# Varying a nanobody against an SCP2 domain-containing protein

Let us begin with the surface the binder covered: a largely helical, mostly hydrophobic patch on an SCP2 domain-containing protein from Pseudonocardiaceae. The binder was a nanobody of 119 residues, numbered here sequentially rather than by an antibody scheme.

The target sequence: MLEALRSADLGQVEPRQFARIIAGASKAQLDTVVADRELREKVLGEIFRRMSAHLRPERAAELDAVVRWRLTGGADADGYDRFETVIRNGECAVSREPREKPRVTITVAPVDFFKLITHQATPAVMFVTGRLKVKGDLAFAAGLIGYFDLPKP

The starting nanobody: QVQLQESGGGLVQAGGSLRLSCAASGYPVRLLIMAWYRQAPGKEREFVAAIVPNGTIRYADSVKGRFTISRDNAKNTVYLQMNSLKPEDTAVYYCAAVRVVRGEMTIYWGQGTQVTVSS

Predicted complex (target, then binder):
């Protein structure tokens, strides 16, 4: 399981297989991933790259929004890893540099983020219990995952 | 379109109990995430307890073992039984209902009910 995540060809893993690797990992395995700075960056970077590549254009055609994702336990001065998904003109790009004011800022632990993108957790329950924190446009945030064609494991 | 009305708040001595009720209309509570939040003066609103349609229950650590959330689907009502109350439980308690349709979330709030725990 973890050896597949350490592979140099992670970007060539089939989308459903990538989701299965993440969804099939134990809590201890996921904790190991998030504690390893380089592996954490590799896995998170690949997830965001895949999300941006699989924007559903029919749902996002009229969107012009910046979403700031803050993954807890990161290396930033504030204790986060930050990813910004910029949705514009039916396209999505990933940025690590803040250039615009976000429509919504989402704060979540990496292990909870993994559950979201593999359909193992419900965004609404995570929000209600405080495991997913949202600043800004809540209604937009609640539907955000649905703008992306994310494979089920 | 979901309307929530809390009741059962009041003044109680430390160590005492109160039961809060949240009557819902406009949608069945069995299909909603029903939750209680509270907000003390000068603090942010915080999660207290939730019950999910499938019956799963979650509590904030600060209230585990003392508070119990329950749901009566026939009365379309959610309860918060609060035992062993402490002065730090003093807050306005809000009922919330979360409806999720096709990945979109709508949150409905009650007006809140005051709970005051005296030492």
């Amino acid at each position: 399981m973890l050896e597949a995540l350490r592979s140099a060809d992670l970007g060539q893993v089939e989308p459903r297989q990538f989701a299965r690797i993440i969804a099939g990992a134990s809590k201890a395995q996921l904790d190991t991933v998030v504690a390893d700075r380089e592996l954490r960056e590799k896995v998170l970077g690949e997830i965001f790259r895949r999300m941006s590549a699989h924007l559903r254009p029919e749902r996002a055609a009229e969107l012009d929004a910046v979403v700031r994702w803050r993954l807890t336990g990161g290396a930033d001065a504030d204790g986060y890893d930050r990813f910004e998904t910029v949705i514009r003109n039916g396209e999505c790009a990933v940025s690590r540099e803040p250039r615009e004011k976000p429509r919504v800022t989402i704060t979540v632990a990496p292990v909870d983020f993994f559950k979201l993108i593999t359909h193992q957790a419900t965004p609404a329950v995570m929000f209600v219990t405080g495991r997913l924190k949202v600043k800004g446009d809540l209604a937009f945030a609640a539907g955000l995952i649905g703008y992306f064609d994310l494979p089920k494991p | 379109q979901v309307q929530l009305q809390e009741s059962g708040g009041g003044l109680v001595q430390a160590g005492g109990s109160l039961r809060l009720s949240c009557a819902a209309s406009g949608y069945p509570v069995r299909l909603l995430i029903m939750a209680w939040y509270r907000q003390a003066p000068g603090k942010e609103r915080e999660f207290v307890a939730a019950i999910v349609p499938n019956g799963t229950i979650r509590y904030a650590d600060s209230v585990k073992g003392r508070f119990t959330i329950s749901r009566d689907n026939a009365k379309n009502t959610v309860y918060l039984q609060m035992n062993s109350l402490k002065p730090e439980d003093t807050a306005v308690y809000y009922c919330a209902a979360v409806r999720v349709v096709r990945g979109e979330m709508t949150i409905y709030w009650g007006q809140g009910t005051q709970v005051t725990v005296s030492s």

Every structure and every effect on binding came from a computer's assessment of the interface, and none was measured.

At the start, the nanobody's I33 in CDR1, V52 and R58 in CDR2, V98 in CDR3, and framework residues Y37 and F47 together covered target A124, V125, V128 and T129. Further along CDR3, G103, M105 and I107 extended the footprint to target F127, L138, A142 and G143. Each trial made replacements in the parent sequence, meaning the best design up to that point.

## I33E/A50P

In terms of predicted binding, I33E/A50P was a step backward from the parent sequence. I33 had rested against target A124, V125 and V128, while A50 in CDR2 only grazed V128. The variant could not be placed reliably. A charge among hydrophobic groups or a proline straining the backbone could each have been responsible.

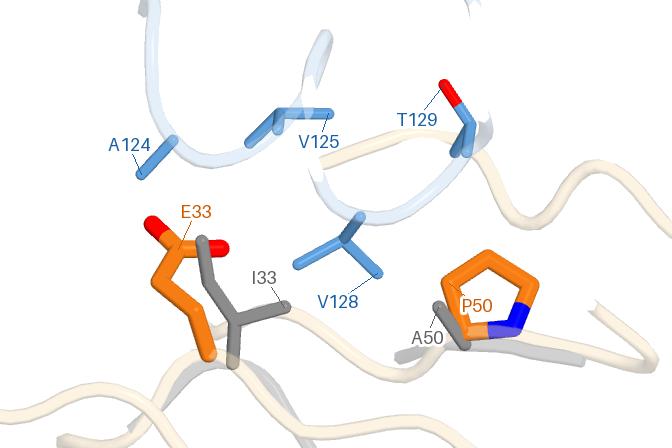
I33E/A50P overlaid on the parent's pose near target A124, V125, V128 and T129, with old side chains gray, new ones orange and target residues blue. Only one of the repeated predictions is pictured each time, with dashes for its possible hydrogen bonds; the discussion ignores those that don't recur across predictions.

## I33F/E104Y

The computed binding call for I33F/E104Y was a large loss. E104 in CDR3 had made no consistent contact, and the variant had no dependable binding geometry. A phenyl ring may have been too bulky for the space I33 filled, though this trial did not separate the replacements.

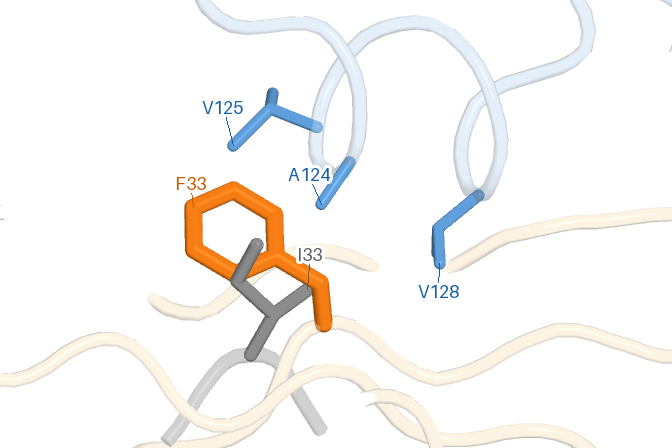
I33F beside target A124, V125 and V128.

## V100E

V100E, placed in the parent sequence, seemed highly unfavorable to predicted binding. This CDR3 valine had only brushed target A124, yet with glutamate the nanobody's position became uncertain. So light a contact explains little, although bringing a charge near a nonpolar surface may have been costly.

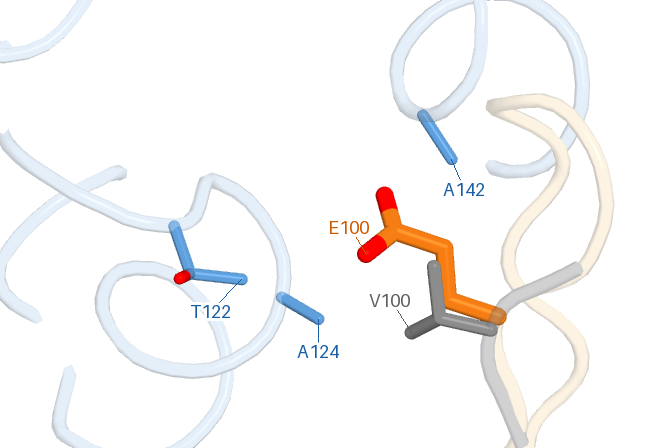
V100E overlaid on the parent's pose near target T122, A124 and A142.

## V52F/M105I

Binding-wise, the V52F/M105I variant was predicted to be essentially unchanged. F52 met target V125 as valine had, and I105 kept target A124, F127 and A142 but no longer reached L138. Binder I33 lost its packing against A124 and V125, as did Y37 against V128. The interface apparently tolerated this hydrophobic pair, but the parent sequence stayed.

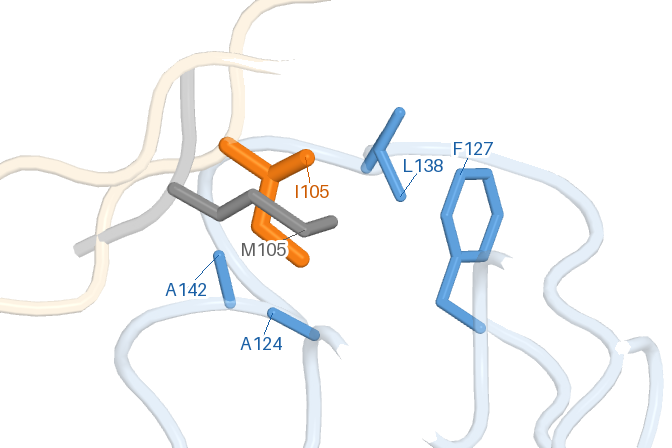
M105I among target A124, F127, L138 and A142.

## G103M/M105I

In the G103M/M105I variant, the modelled association with the target was far weaker than in the parent sequence. G103 had shared a backbone hydrogen bond with target G143, and now no convincing complex emerged. Since M105I had been tolerated alongside V52F, suspicion fell on the long, nonpolar methionine at 103.

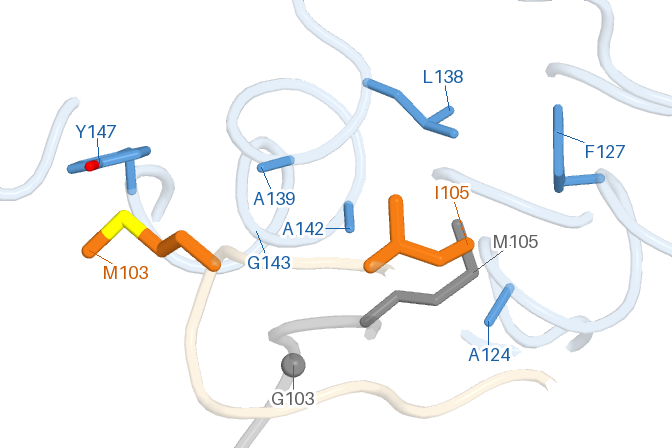
G103M/M105I near target A124, F127, L138, A142 and G143.

## I107Q

With I107Q, binding to the target was expected to be better. Isoleucine had touched target F127 and L138, whereas glutamine kept only F127. Losing a contact does not explain a gain, but perhaps glutamine laid its methylenes against the ring while offering its amide to water. I107Q entered the parent sequence.

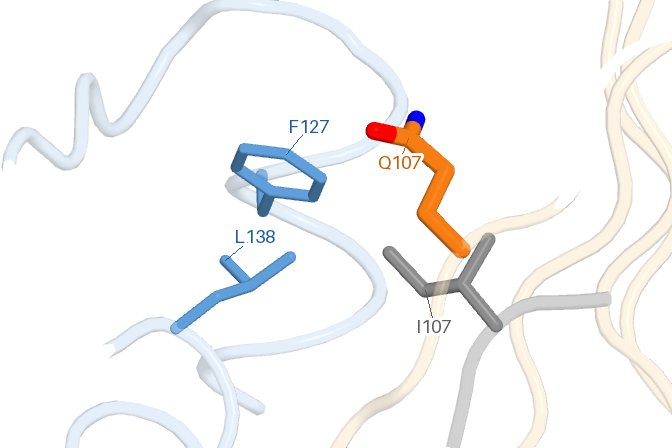
I107Q beside target F127 and L138.

## Q107A

For predicted binding, Q107A was a long step backward from the new parent sequence. Glutamine had leaned on target F127, and the alanine variant found no trustworthy placement. Both isoleucine and glutamine had reached that ring, so a methyl group was probably too short.

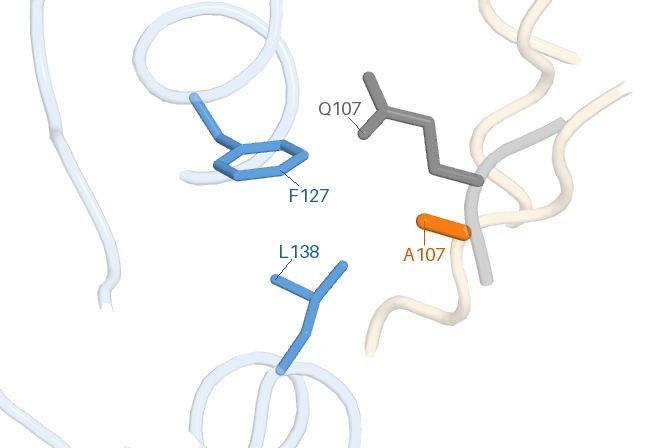
Q107A beside target F127 and L138.

## I33W/E104Y

The computational verdict on I33W/E104Y was a heavy loss of binding. In the parent, I33 contacted target A124, V125 and V128, and E104 now touched target A139. The variant's arrangement was unresolved. Once again, an aromatic ring at 33 may have crowded the target helix.

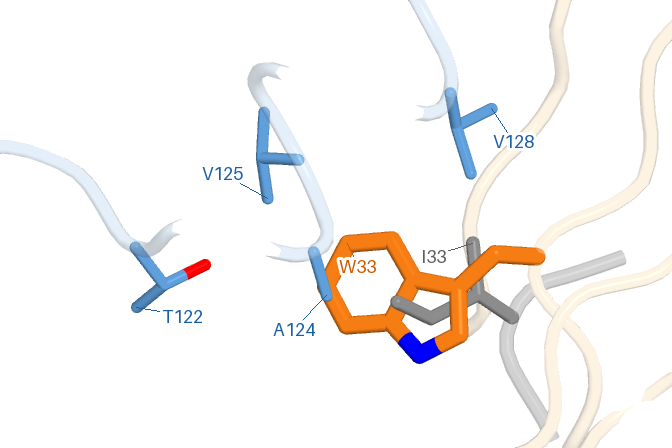
I33W near target T122, A124, V125 and V128.

## V52D/Q107D

V52D/Q107D appeared strongly unfavorable to modelled binding. V52 had covered target V125 and Q107 had covered target F127, but no reliable contacts could be assigned afterward. Short, charged aspartate is a poor partner for either nonpolar group, so either replacement could have done the damage.

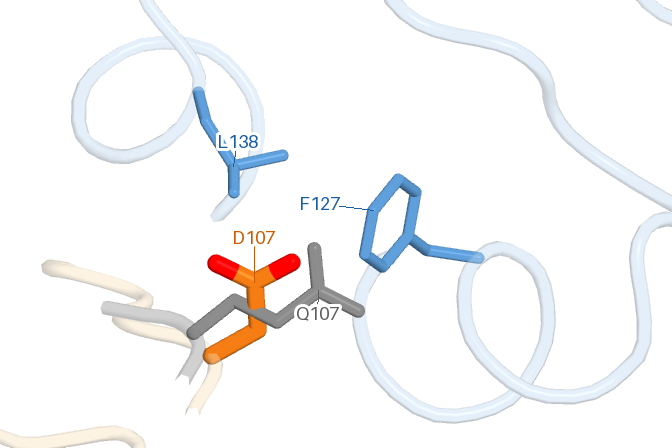
Q107D beside target F127 and L138.

## E104Y

As for binding, the E104Y variant was computed to be about unchanged. Tyrosine lay against target A139 just as glutamate had, and it was not retained. Notice what this implied: the large losses with I33F/E104Y and I33W/E104Y most likely came from position 33.

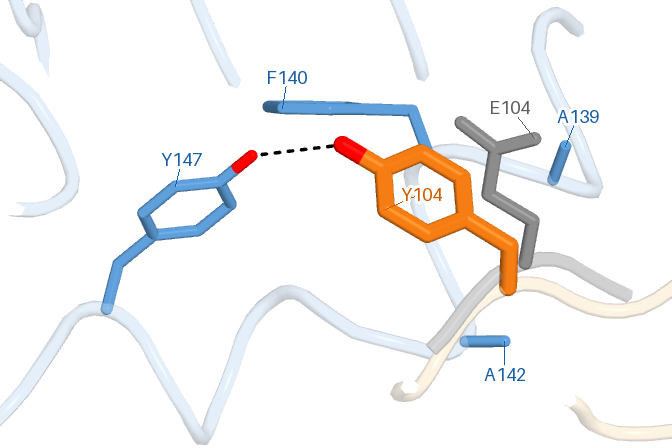
E104Y near target A139, F140, A142 and Y147.

## R30S/V52F

In the R30S/V52F variant, the predicted hold on the target was weaker than in the parent sequence. Neither arginine nor serine at CDR1 position 30 made a lasting contact. F52 still touched target V125, but binder I33 lost its packing there, as did Y37 on target V128. The ring may have displaced its neighbors, yet those losses also accompanied the neutral V52F/M105I, so they did not fully explain the decline.

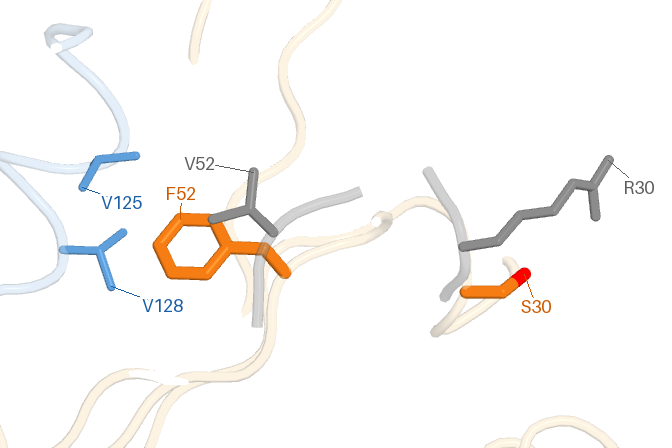
R30S/V52F with target V125 and V128.

## V98G

With V98G, binding was expected to be much poorer. Valine had sat against target V128, and the glycine variant could not be positioned with confidence. Removing the side chain probably left a gap and may have loosened the base of CDR3.

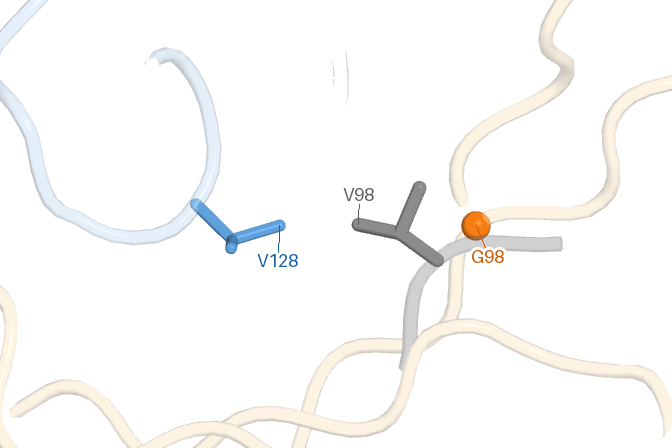
V98G beside target V128.

## E104R

In terms of predicted binding, E104R was an improvement over the parent sequence. Arginine touched target A139, as glutamate and tyrosine had, so the contacts offered no clear reason. Merely removing the negative charge seemed insufficient, because tyrosine had done that too. E104R was carried forward.

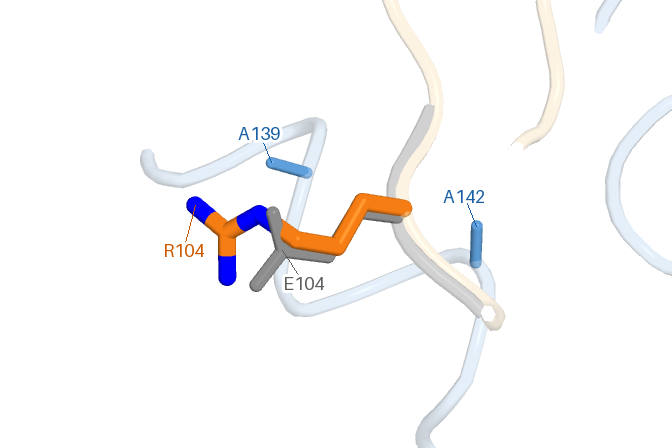
E104R beside target A139 and A142.

## G103N

The computed binding call for G103N was no appreciable change. Asparagine preserved the backbone hydrogen bond to target G143 and added packing against it. Glycine therefore seemed dispensable here, although the parent sequence kept it.

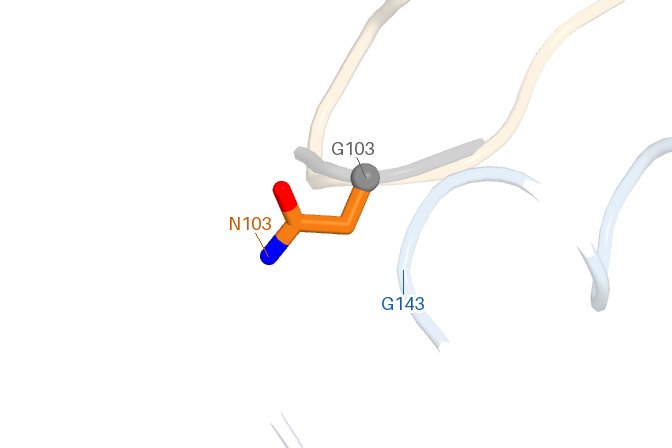
G103N beside target G143.

## G103D/T106S

Placed in the parent sequence, G103D/T106S seemed favorable to predicted binding. D103 kept the backbone hydrogen bond and also nestled against target G143, while CDR3 position 106 had no stable contact before or after. Binder M105 gained a backbone hydrogen bond to target A139, suggesting a better-seated loop. Neither replacement could be credited alone, and both were kept.

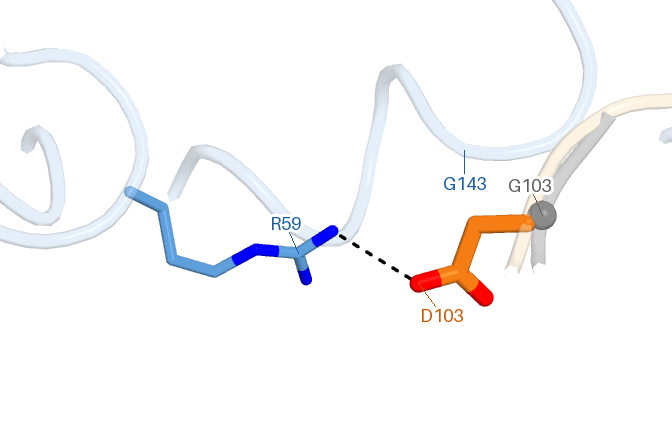
G103D near target R59 and G143.

## G103D/E104R/T106S/I107Q

The best design overall combined these four CDR3 replacements. It was predicted to bind far better than the start, with a confidently modelled interface.

Its sequence: QVQLQESGGGLVQAGGSLRLSCAASGYPVRLLIMAWYRQAPGKEREFVAAIVPNGTIRYADSVKGRFTISRDNAKNTVYLQMNSLKPEDTAVYYCAAVRVVRDRMSQYWGQGTQVTVSS

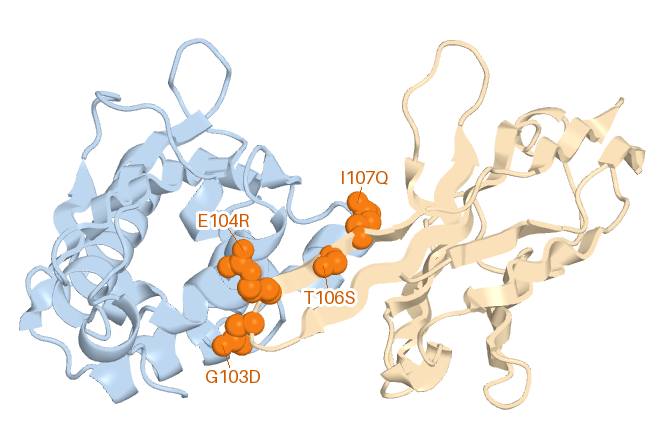
The whole final complex, with the target pale blue, the binder pale orange and side chains that differ from the start as orange spheres.

So what did this target want from a binder? The predictions favored a closely fitted hydrophobic center around target V128, built from binder I33, Y37, F47 and V98, with Y37 also hydrogen-bonding to the V128 backbone. Beside it, binder V52 and R58 covered target V125 and T129, and the flexible, nonpolar M105 spanned target A124, F127, L138 and A142.

Around that center, they favored polar CDR3 side chains: a glutamine at 107 long enough to reach target F127, aspartate at 103 paired with serine at 106, and arginine at 104, despite the like charge of the target's own R103 nearby.

They argued against aromatic bulk at binder position 33, glutamate at 100, and trimming 98 to glycine or 107 to alanine. More tentatively, since these came only in pairs, they disfavored methionine at 103, proline at 50, and acidic side chains at 33, 52 or 107, facing the target's hydrophobic patch.